The target is a bacterial putative restriction endonuclease domain-containing protein.

Target sequence: MVTQLDTIATPEIIYPESDGQPMADNTLQFRWITTIKANLDWLFAKDNQVFVAGDLLWYPIEGNNQKRQAPDVMVVFGRPKGDRGSYQQWKEGNIPPQVVFEILSPGNTRKEMSRKLLFYERHGVEEYYIYDPDNNELTGLLRTDEGLTPIEEINHWVSPRLGIRFEMAEPELLLYHPNGDRFSTYTEEREKAEQERQRADRLAAKLRELGIDNWDQL

Starting minibinder sequence: MSEAERREEERERREFMAEIAEFKAQGISEPQVRLARKLFEIWMETKRRRRRRRRRRERERRR

The two are predicted to dock like this:
């Protein structure tokens, strides 16, 4: 038996997971993207309802695979952690990313940045940070009742959603966690952890030398 | 500012106005147009600051 639906071509809309663009154009841009991503992962590690992604395609509208952007870093409050091939907003409680970072490279054009701005403004982004690492320049925009509005004084700004603080310094921007710790690289954190492990081992060895090695076994 | 730099800024301004016309044809709102203009002016002022920094460094080398 052939139904009318079996005889009608109804092409399924495909949502590609890649737009053919590299994650980053150069090593400086890549360093900033990965550093921001990693520190935000740590900041929200114990909150399963904060999803952080780098270079993930975001589709805000079901049925439209042409309206899309892959923010360098995006943060979605109210959505669980876990891997996605893309961020299809209608499958995510229709919750858009609220915070977006874009890290510039020399290859970025003004038209691309205008298109991104209008996309993020239209689709409900609340905080939009644009950092140019080659020139150490930061632009921030905050959603008000009038839409995304440039932040007048970005130095010492504290993100309402993230709680991180921006400090304009030379030669580069400094970012701080809410607890005052500076954003660090993965390598820096591994080195710190190894140093603390070595310090603990030396202290334990010293205590054994002084005859205190069995105090906590009793 | 040099005459070449003025021509470059005029060219970029014309290109921006063409881009806005394209975005309007795609249905962007007047508030979005105003926002895009604000970002454009920030971008242009940034380029002017870079030129001033470059000229200052060149003058310091000549001393």

All structures and effects on binding described here were predicted by computer, not measured.

The first mutant put arginine in place of the binder's Glu19, which formed a salt bridge with target Arg110 and touched Lys111, and valine in place of Leu39, which rested on target Leu117. Predicted affinity fell sharply, so the starting design remained the baseline, the best design so far. The mutant could not be placed reliably on the target. Arginine may have been repelled by its two basic neighbours, although valine's effect was not separated out.

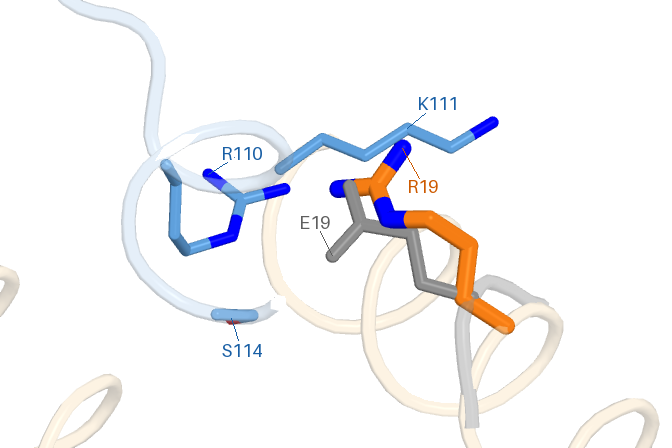
Arginine in place of Glu19, overlaid on the baseline's pose near target Arg110, Lys111 and Ser114, with the old side chain gray, the new one orange and target residues blue. Throughout, dashed lines are the polar contacts of just the one model drawn; the text counts only contacts that most of the models share.

On the binder's second helix, phenylalanine went in place of Leu35 and isoleucine in place of Leu39. Both leucines had touched target Leu117, and Leu35 also met Glu121 and Leu148. The modelled interaction got weaker. No dependable binding mode emerged; perhaps this largely hydrophobic patch needed a particular shape as well as a nonpolar partner.

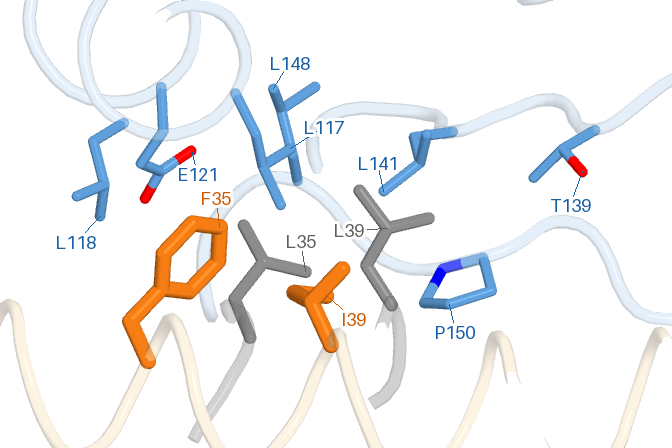
Phenylalanine in place of Leu35 and isoleucine in place of Leu39, near target Leu117, Glu121 and Leu148.

Next came glutamate in place of Phe23, which lay against target Ser114, Arg115 and Leu118, and tyrosine in place of Gln32, which touched target Leu118 and hydrogen-bonded to Glu121. The pair brought a large decrease in predicted affinity. The binder's position became uncertain, possibly because both changes disturbed the packing around Leu118.

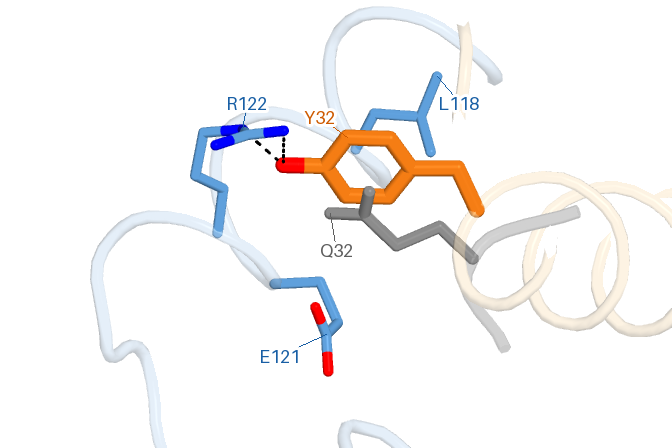
Tyrosine in place of Gln32, near target Leu118, Glu121 and Arg122.

Isoleucine in place of Phe23 altered the same contact with target Ser114, Arg115 and Leu118, this time alone. The modelled interaction became much weaker, and no convincing complex formed. Since isoleucine is also hydrophobic, the reach and flat face of the ring probably mattered.

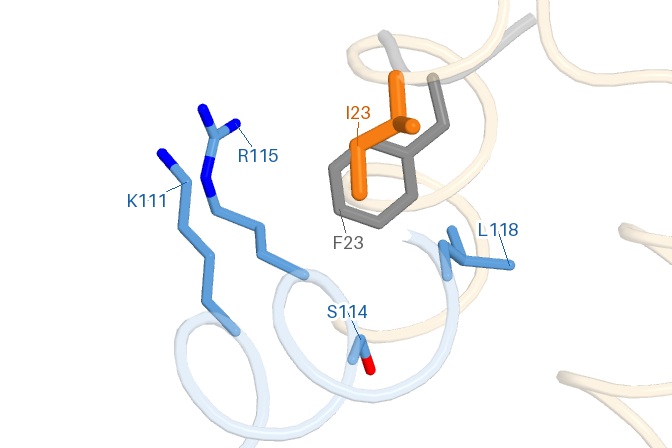
Isoleucine in place of Phe23, near target Ser114, Arg115 and Leu118.

Tyrosine in place of Gln32, the neighbour of target Leu118 and Glu121, was then paired with tyrosine in place of Arg50, which formed salt bridges with target Asp132 and Glu137 and touched Asn135. Predicted affinity dropped steeply. With no trustworthy structure to inspect, crowding at position 32 and lost charge pairing at position 50 were both plausible causes.

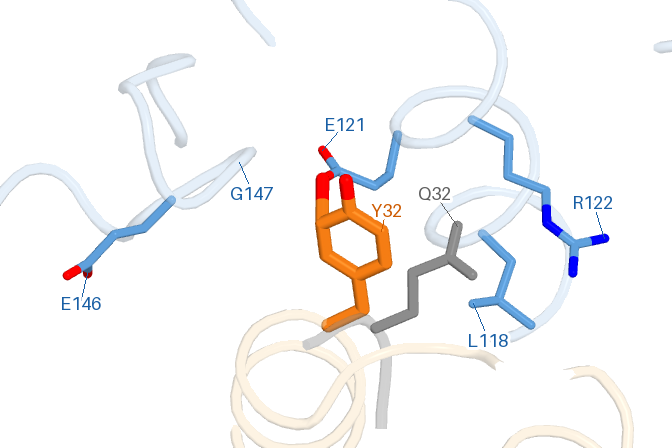
Tyrosine in place of Gln32, with target Leu118, Glu121, Arg122 and Glu146.

Another mutant carried only lysine in place of Glu19, the acid beside target Arg110 and Lys111. The modelled interaction weakened greatly, leaving the binder without a well-defined position. A single charge reversal was enough, suggesting that this basic patch repelled a positive side chain.

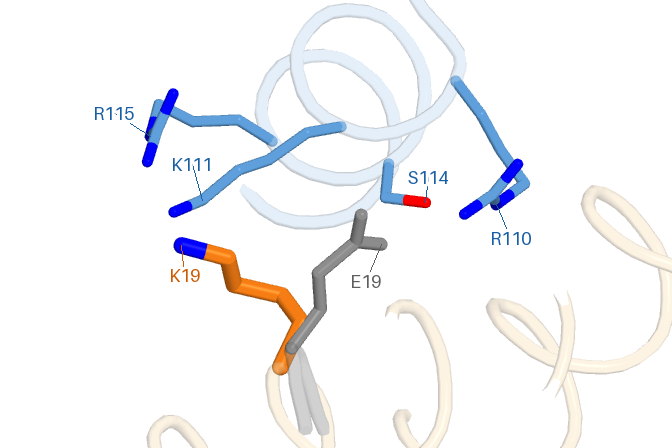
Lysine in place of Glu19, overlaid on the baseline's pose near target Arg110 and Lys111.

Tyrosine was tried in place of Leu35, which nestled among target Leu117, Glu121 and Leu148. There was a large loss of predicted affinity, with no reliable docking. As with the earlier phenylalanine, an aromatic ring may have been too bulky for this spot.

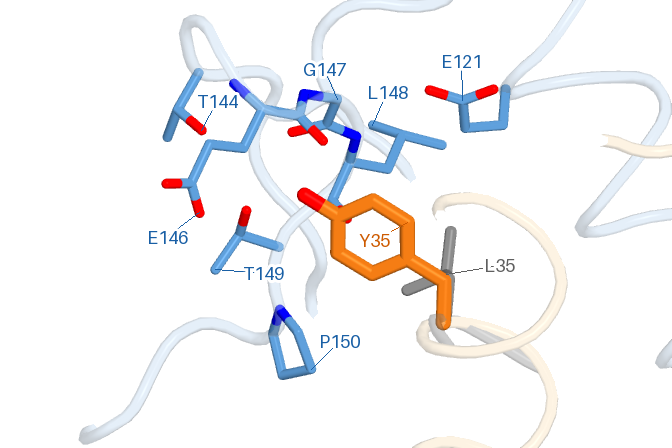
Tyrosine in place of Leu35, overlaid on the baseline's pose near target Glu121, Leu148 and Pro150.

Glutamate in place of Ile28, a loop residue that grazed target Leu118, came with lysine in place of Arg50, the partner of target Asp132, Asn135 and Glu137. Predicted affinity decreased, and the starting design was still the baseline. Glu28 gained a salt bridge to target Arg122, but Lys50 kept only the contact with Asn135. Lysine seemingly could not span the acids as arginine's broad tip had, which may have outweighed the gain.

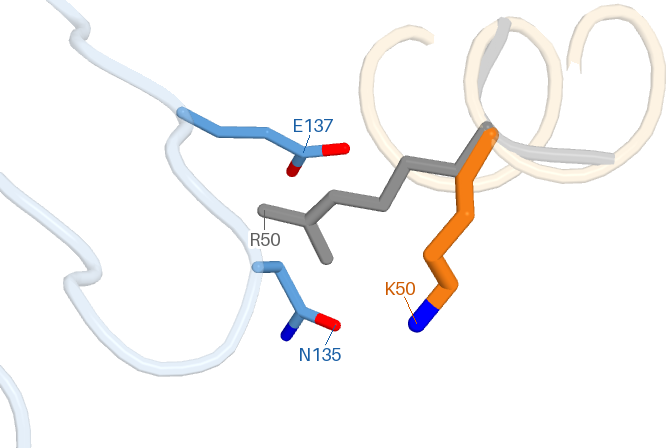
Lysine in place of Arg50 near target Asn135 and Glu137, with the old binder overlaid on the new pose.

The next mutant had glutamate in place of Gln26 and lysine in place of Pro31, neither of which had a steady contact with the target. The modelled interaction got stronger, and this became the baseline. Glu26 formed a salt bridge with target Arg115, while Lys31 lay against target Glu146. Both put a complementary charge near the target, and removing proline may also have steadied the second helix.

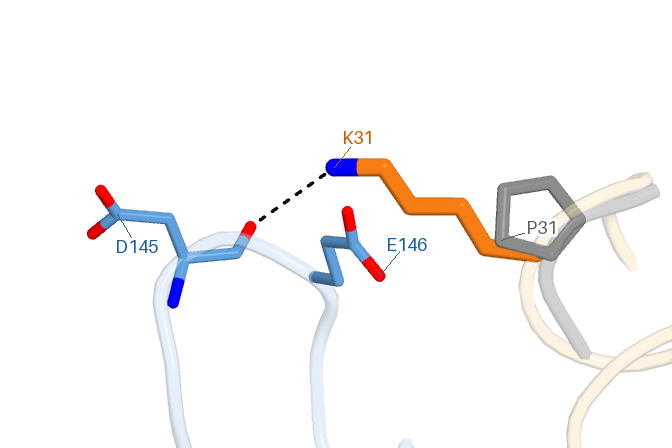
Lysine in place of Pro31, near target Asp145 and Glu146.

On that baseline, tyrosine went in place of Glu12, which had a backbone hydrogen bond with target Arg110, and methionine in place of Ile28, which now leaned on target Leu118. Predicted affinity went down, so neither was kept. Met28 preserved its contact, but Tyr12 only brushed Arg110, making the lost polar interaction a possible cause.

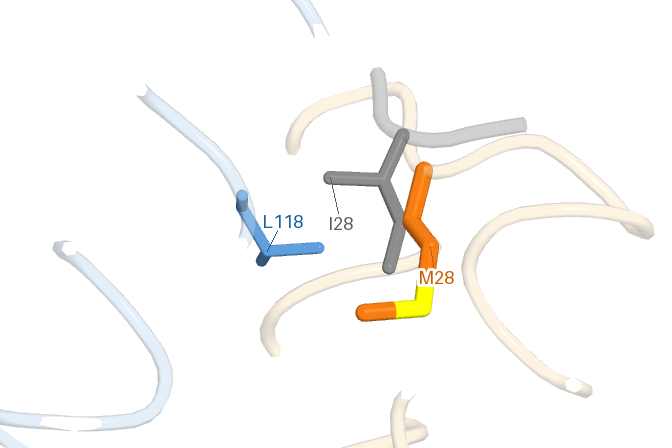
Methionine in place of Ile28, beside target Leu118.

Aspartate in place of Glu22, which was salt-bridged to target Lys111, was combined with asparagine in place of Trp43, which lay against target Arg110. Predicted affinity was essentially unchanged, and the baseline stood. Asp22 kept the bridge, whereas Asn43 made no lasting contact. Elsewhere, binder Arg50 gained a hydrogen bond to target Asn135 and lost its bridge to Asp132. A shorter acid apparently sufficed, and the tryptophan seemed dispensable.

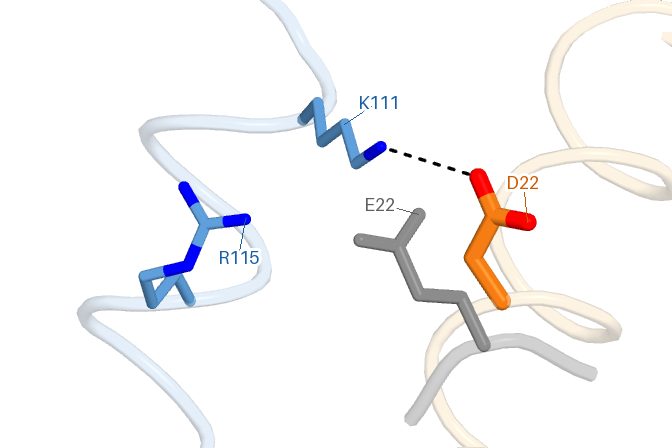
Aspartate in place of Glu22, near target Lys111 and Arg115.

Tyrosine in place of Leu35, still seated among target Leu117, Glu121 and Leu148, was next joined by tyrosine in place of Arg49, which had no regular target partner. The modelled interaction was far weaker, and the arrangement of the complex was uncertain. Tyr35 had done similar harm alone, so it was the likelier cause.

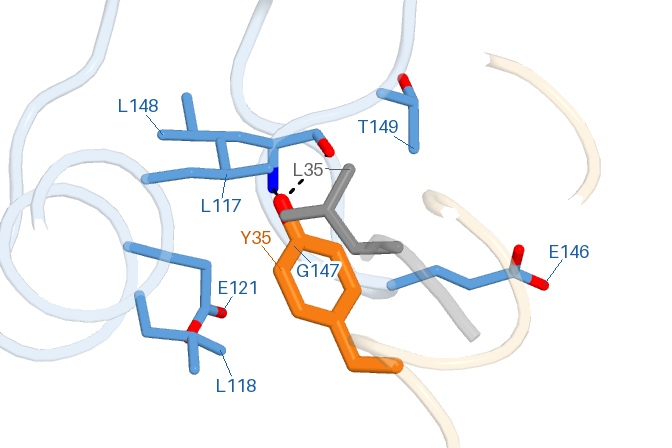
Tyrosine in place of Leu35, near target Leu117, Glu121 and Leu148.

Glutamate was then put in place of Gln32, which touched target Leu118 and hydrogen-bonded to its backbone, along with asparagine in place of Trp43, the neighbour of target Arg110. Predicted affinity increased, and both changes entered the baseline. Glu32 stayed against Leu118 and added a salt bridge to target Arg122. Asn43 just grazed target Thr139, and binder Phe23 picked up a contact with target Lys111. The new bridge was a plausible source of the gain, though neither change was tested alone.

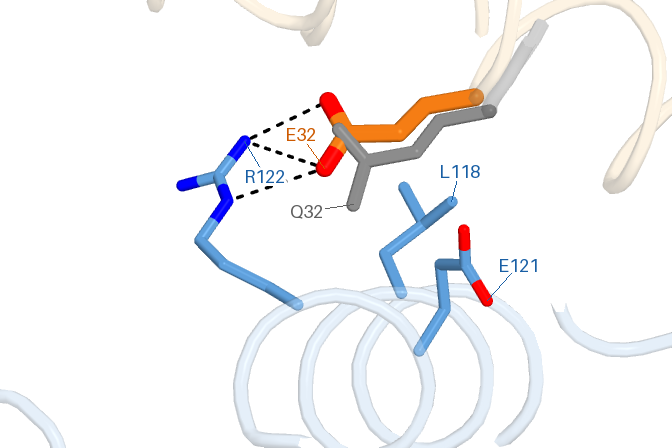
Glutamate in place of Gln32, near target Leu118, Glu121 and Arg122.

Glutamine in place of Glu26 restored the original residue at the position salt-bridged to target Arg115. The modelled interaction weakened markedly, so Glu26 stayed. Gln26 found no stable partner, and binder Phe23 lost its contact with target Lys111. Because glutamine and glutamate are nearly the same size, this pointed to the negative charge as the useful feature.

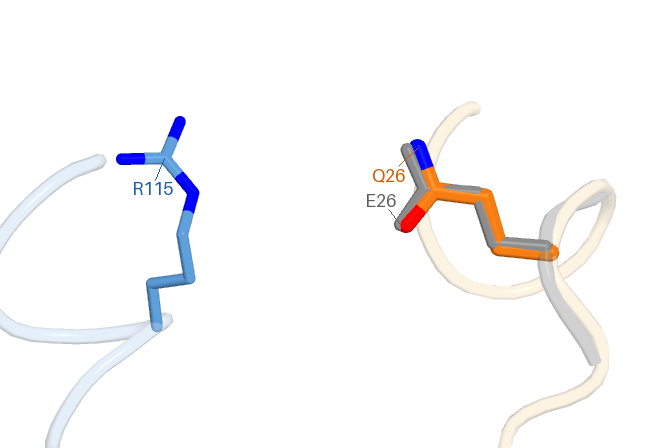
Glutamine in place of Glu26, beside target Arg115.

Farther along the second helix, leucine went in place of Thr46, which rested against target Glu137. Predicted affinity rose, making this mutant the baseline. Leu46 kept that contact, while binder Leu39 now reached target Ile130 and binder Arg50 added packing against Glu137. Leucine is larger and favors helices more than threonine does, so it may have seated this stretch more snugly.

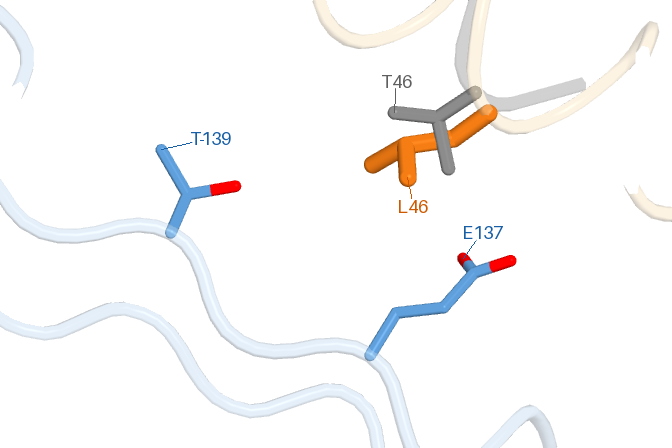
Leucine in place of Thr46, near target Glu137 and Thr139.

Arginine in place of Glu22, the salt-bridge partner of target Lys111, was tested with alanine in place of Lys31, which touched target Glu146. A steep decrease in predicted affinity followed, and no credible complex was found. Arg22 probably faced repulsion from Lys111, while Ala31 gave up a positive charge near an acid; either could have contributed.

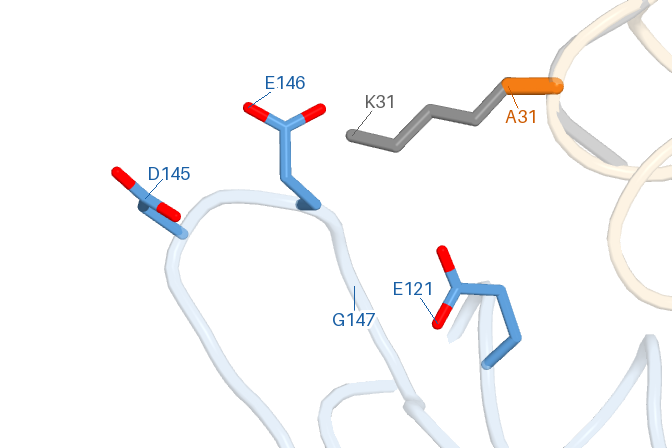
Alanine in place of Lys31, overlaid on the baseline's pose near target Asp145 and Glu146.

Glutamine was put in place of Leu39, which contacted target Leu117 and Ile130. The modelled interaction was about as strong as before, and the baseline kept leucine. Gln39 still met Leu117 but no longer Ile130, suggesting that the Ile130 contact added little and that a polar side chain of similar size could fit.

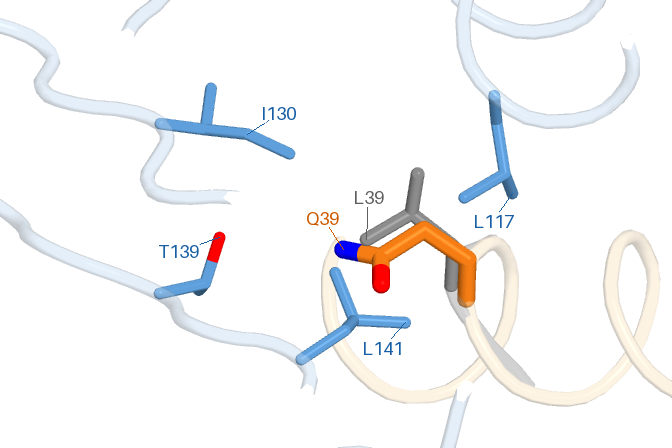
Glutamine in place of Leu39, near target Leu117 and Ile130.

Proline in place of Glu3, which had no consistent target contact, accompanied asparagine in place of Glu19, which bridged to target Arg110 and touched Lys111. Predicted affinity held about level, and neither change was adopted. Pro3 gained no steady contact, and Asn19 kept only Lys111. Binder Glu15 and Phe16 also lost their respective salt bridge and packing with Arg110. The contacts did not explain why these losses cost so little, but the earlier harm at position 19 now seemed due more to added positive charge than to a missing bridge.

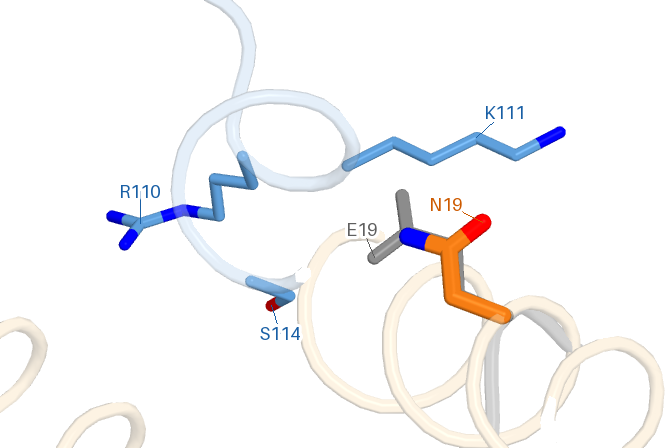
Asparagine in place of Glu19, near target Arg110, Lys111 and Ser114.

The best design overall carried glutamate in place of Gln26, lysine in place of Pro31, glutamate in place of Gln32, asparagine in place of Trp43 and leucine in place of Thr46. Its interface was modelled with confidence, and its predicted affinity was far above that of the start.

Final sequence: MSEAERREEERERREFMAEIAEFKAEGISEKEVRLARKLFEINMELKRRRRRRRRRRERERRR

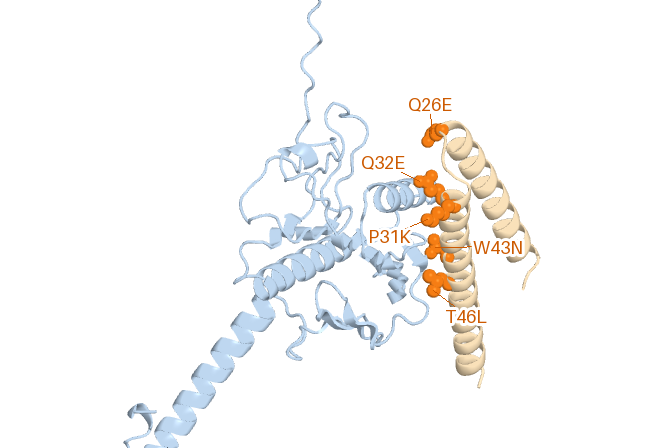
The whole final complex, with the target pale blue, the binder pale orange and side chains that differ from the start as orange spheres.

Taken together, the predictions favored a closely fitted hydrophobic centre surrounded by complementary charges. At the centre, the binder did best with the ring of Phe23 against target Ser114, Arg115 and Leu118, and with Leu35 against target Leu117 and Leu148. Binder Leu39 and Ile42 extended the packing to target Ile130 and Pro150, although position 39 also accepted glutamine. Leucine was preferred to threonine at position 46, and position 43 did not need tryptophan.

Around that centre, the predictions favored binder acids at positions 22, 26 and 32, facing target Lys111, Arg115 and Arg122 respectively. The evidence was most direct for Glu26, even though its bridge was not among the final model's contacts. Binder Glu12, Glu15 and Glu19 paired with target Arg110, with neutral asparagine tolerated at position 19. The target's acids were matched by binder Lys31 near Glu146, Arg50 at Asp132 and Glu137, and Arg53 at Glu137. The clearest things to avoid were positive charge at position 19, isoleucine at 23, loss of the acid at 26 and tyrosine at 35. Arginine at 22, tyrosine at 32 and replacement of Arg50 also looked unfavorable, but were seen only alongside other changes.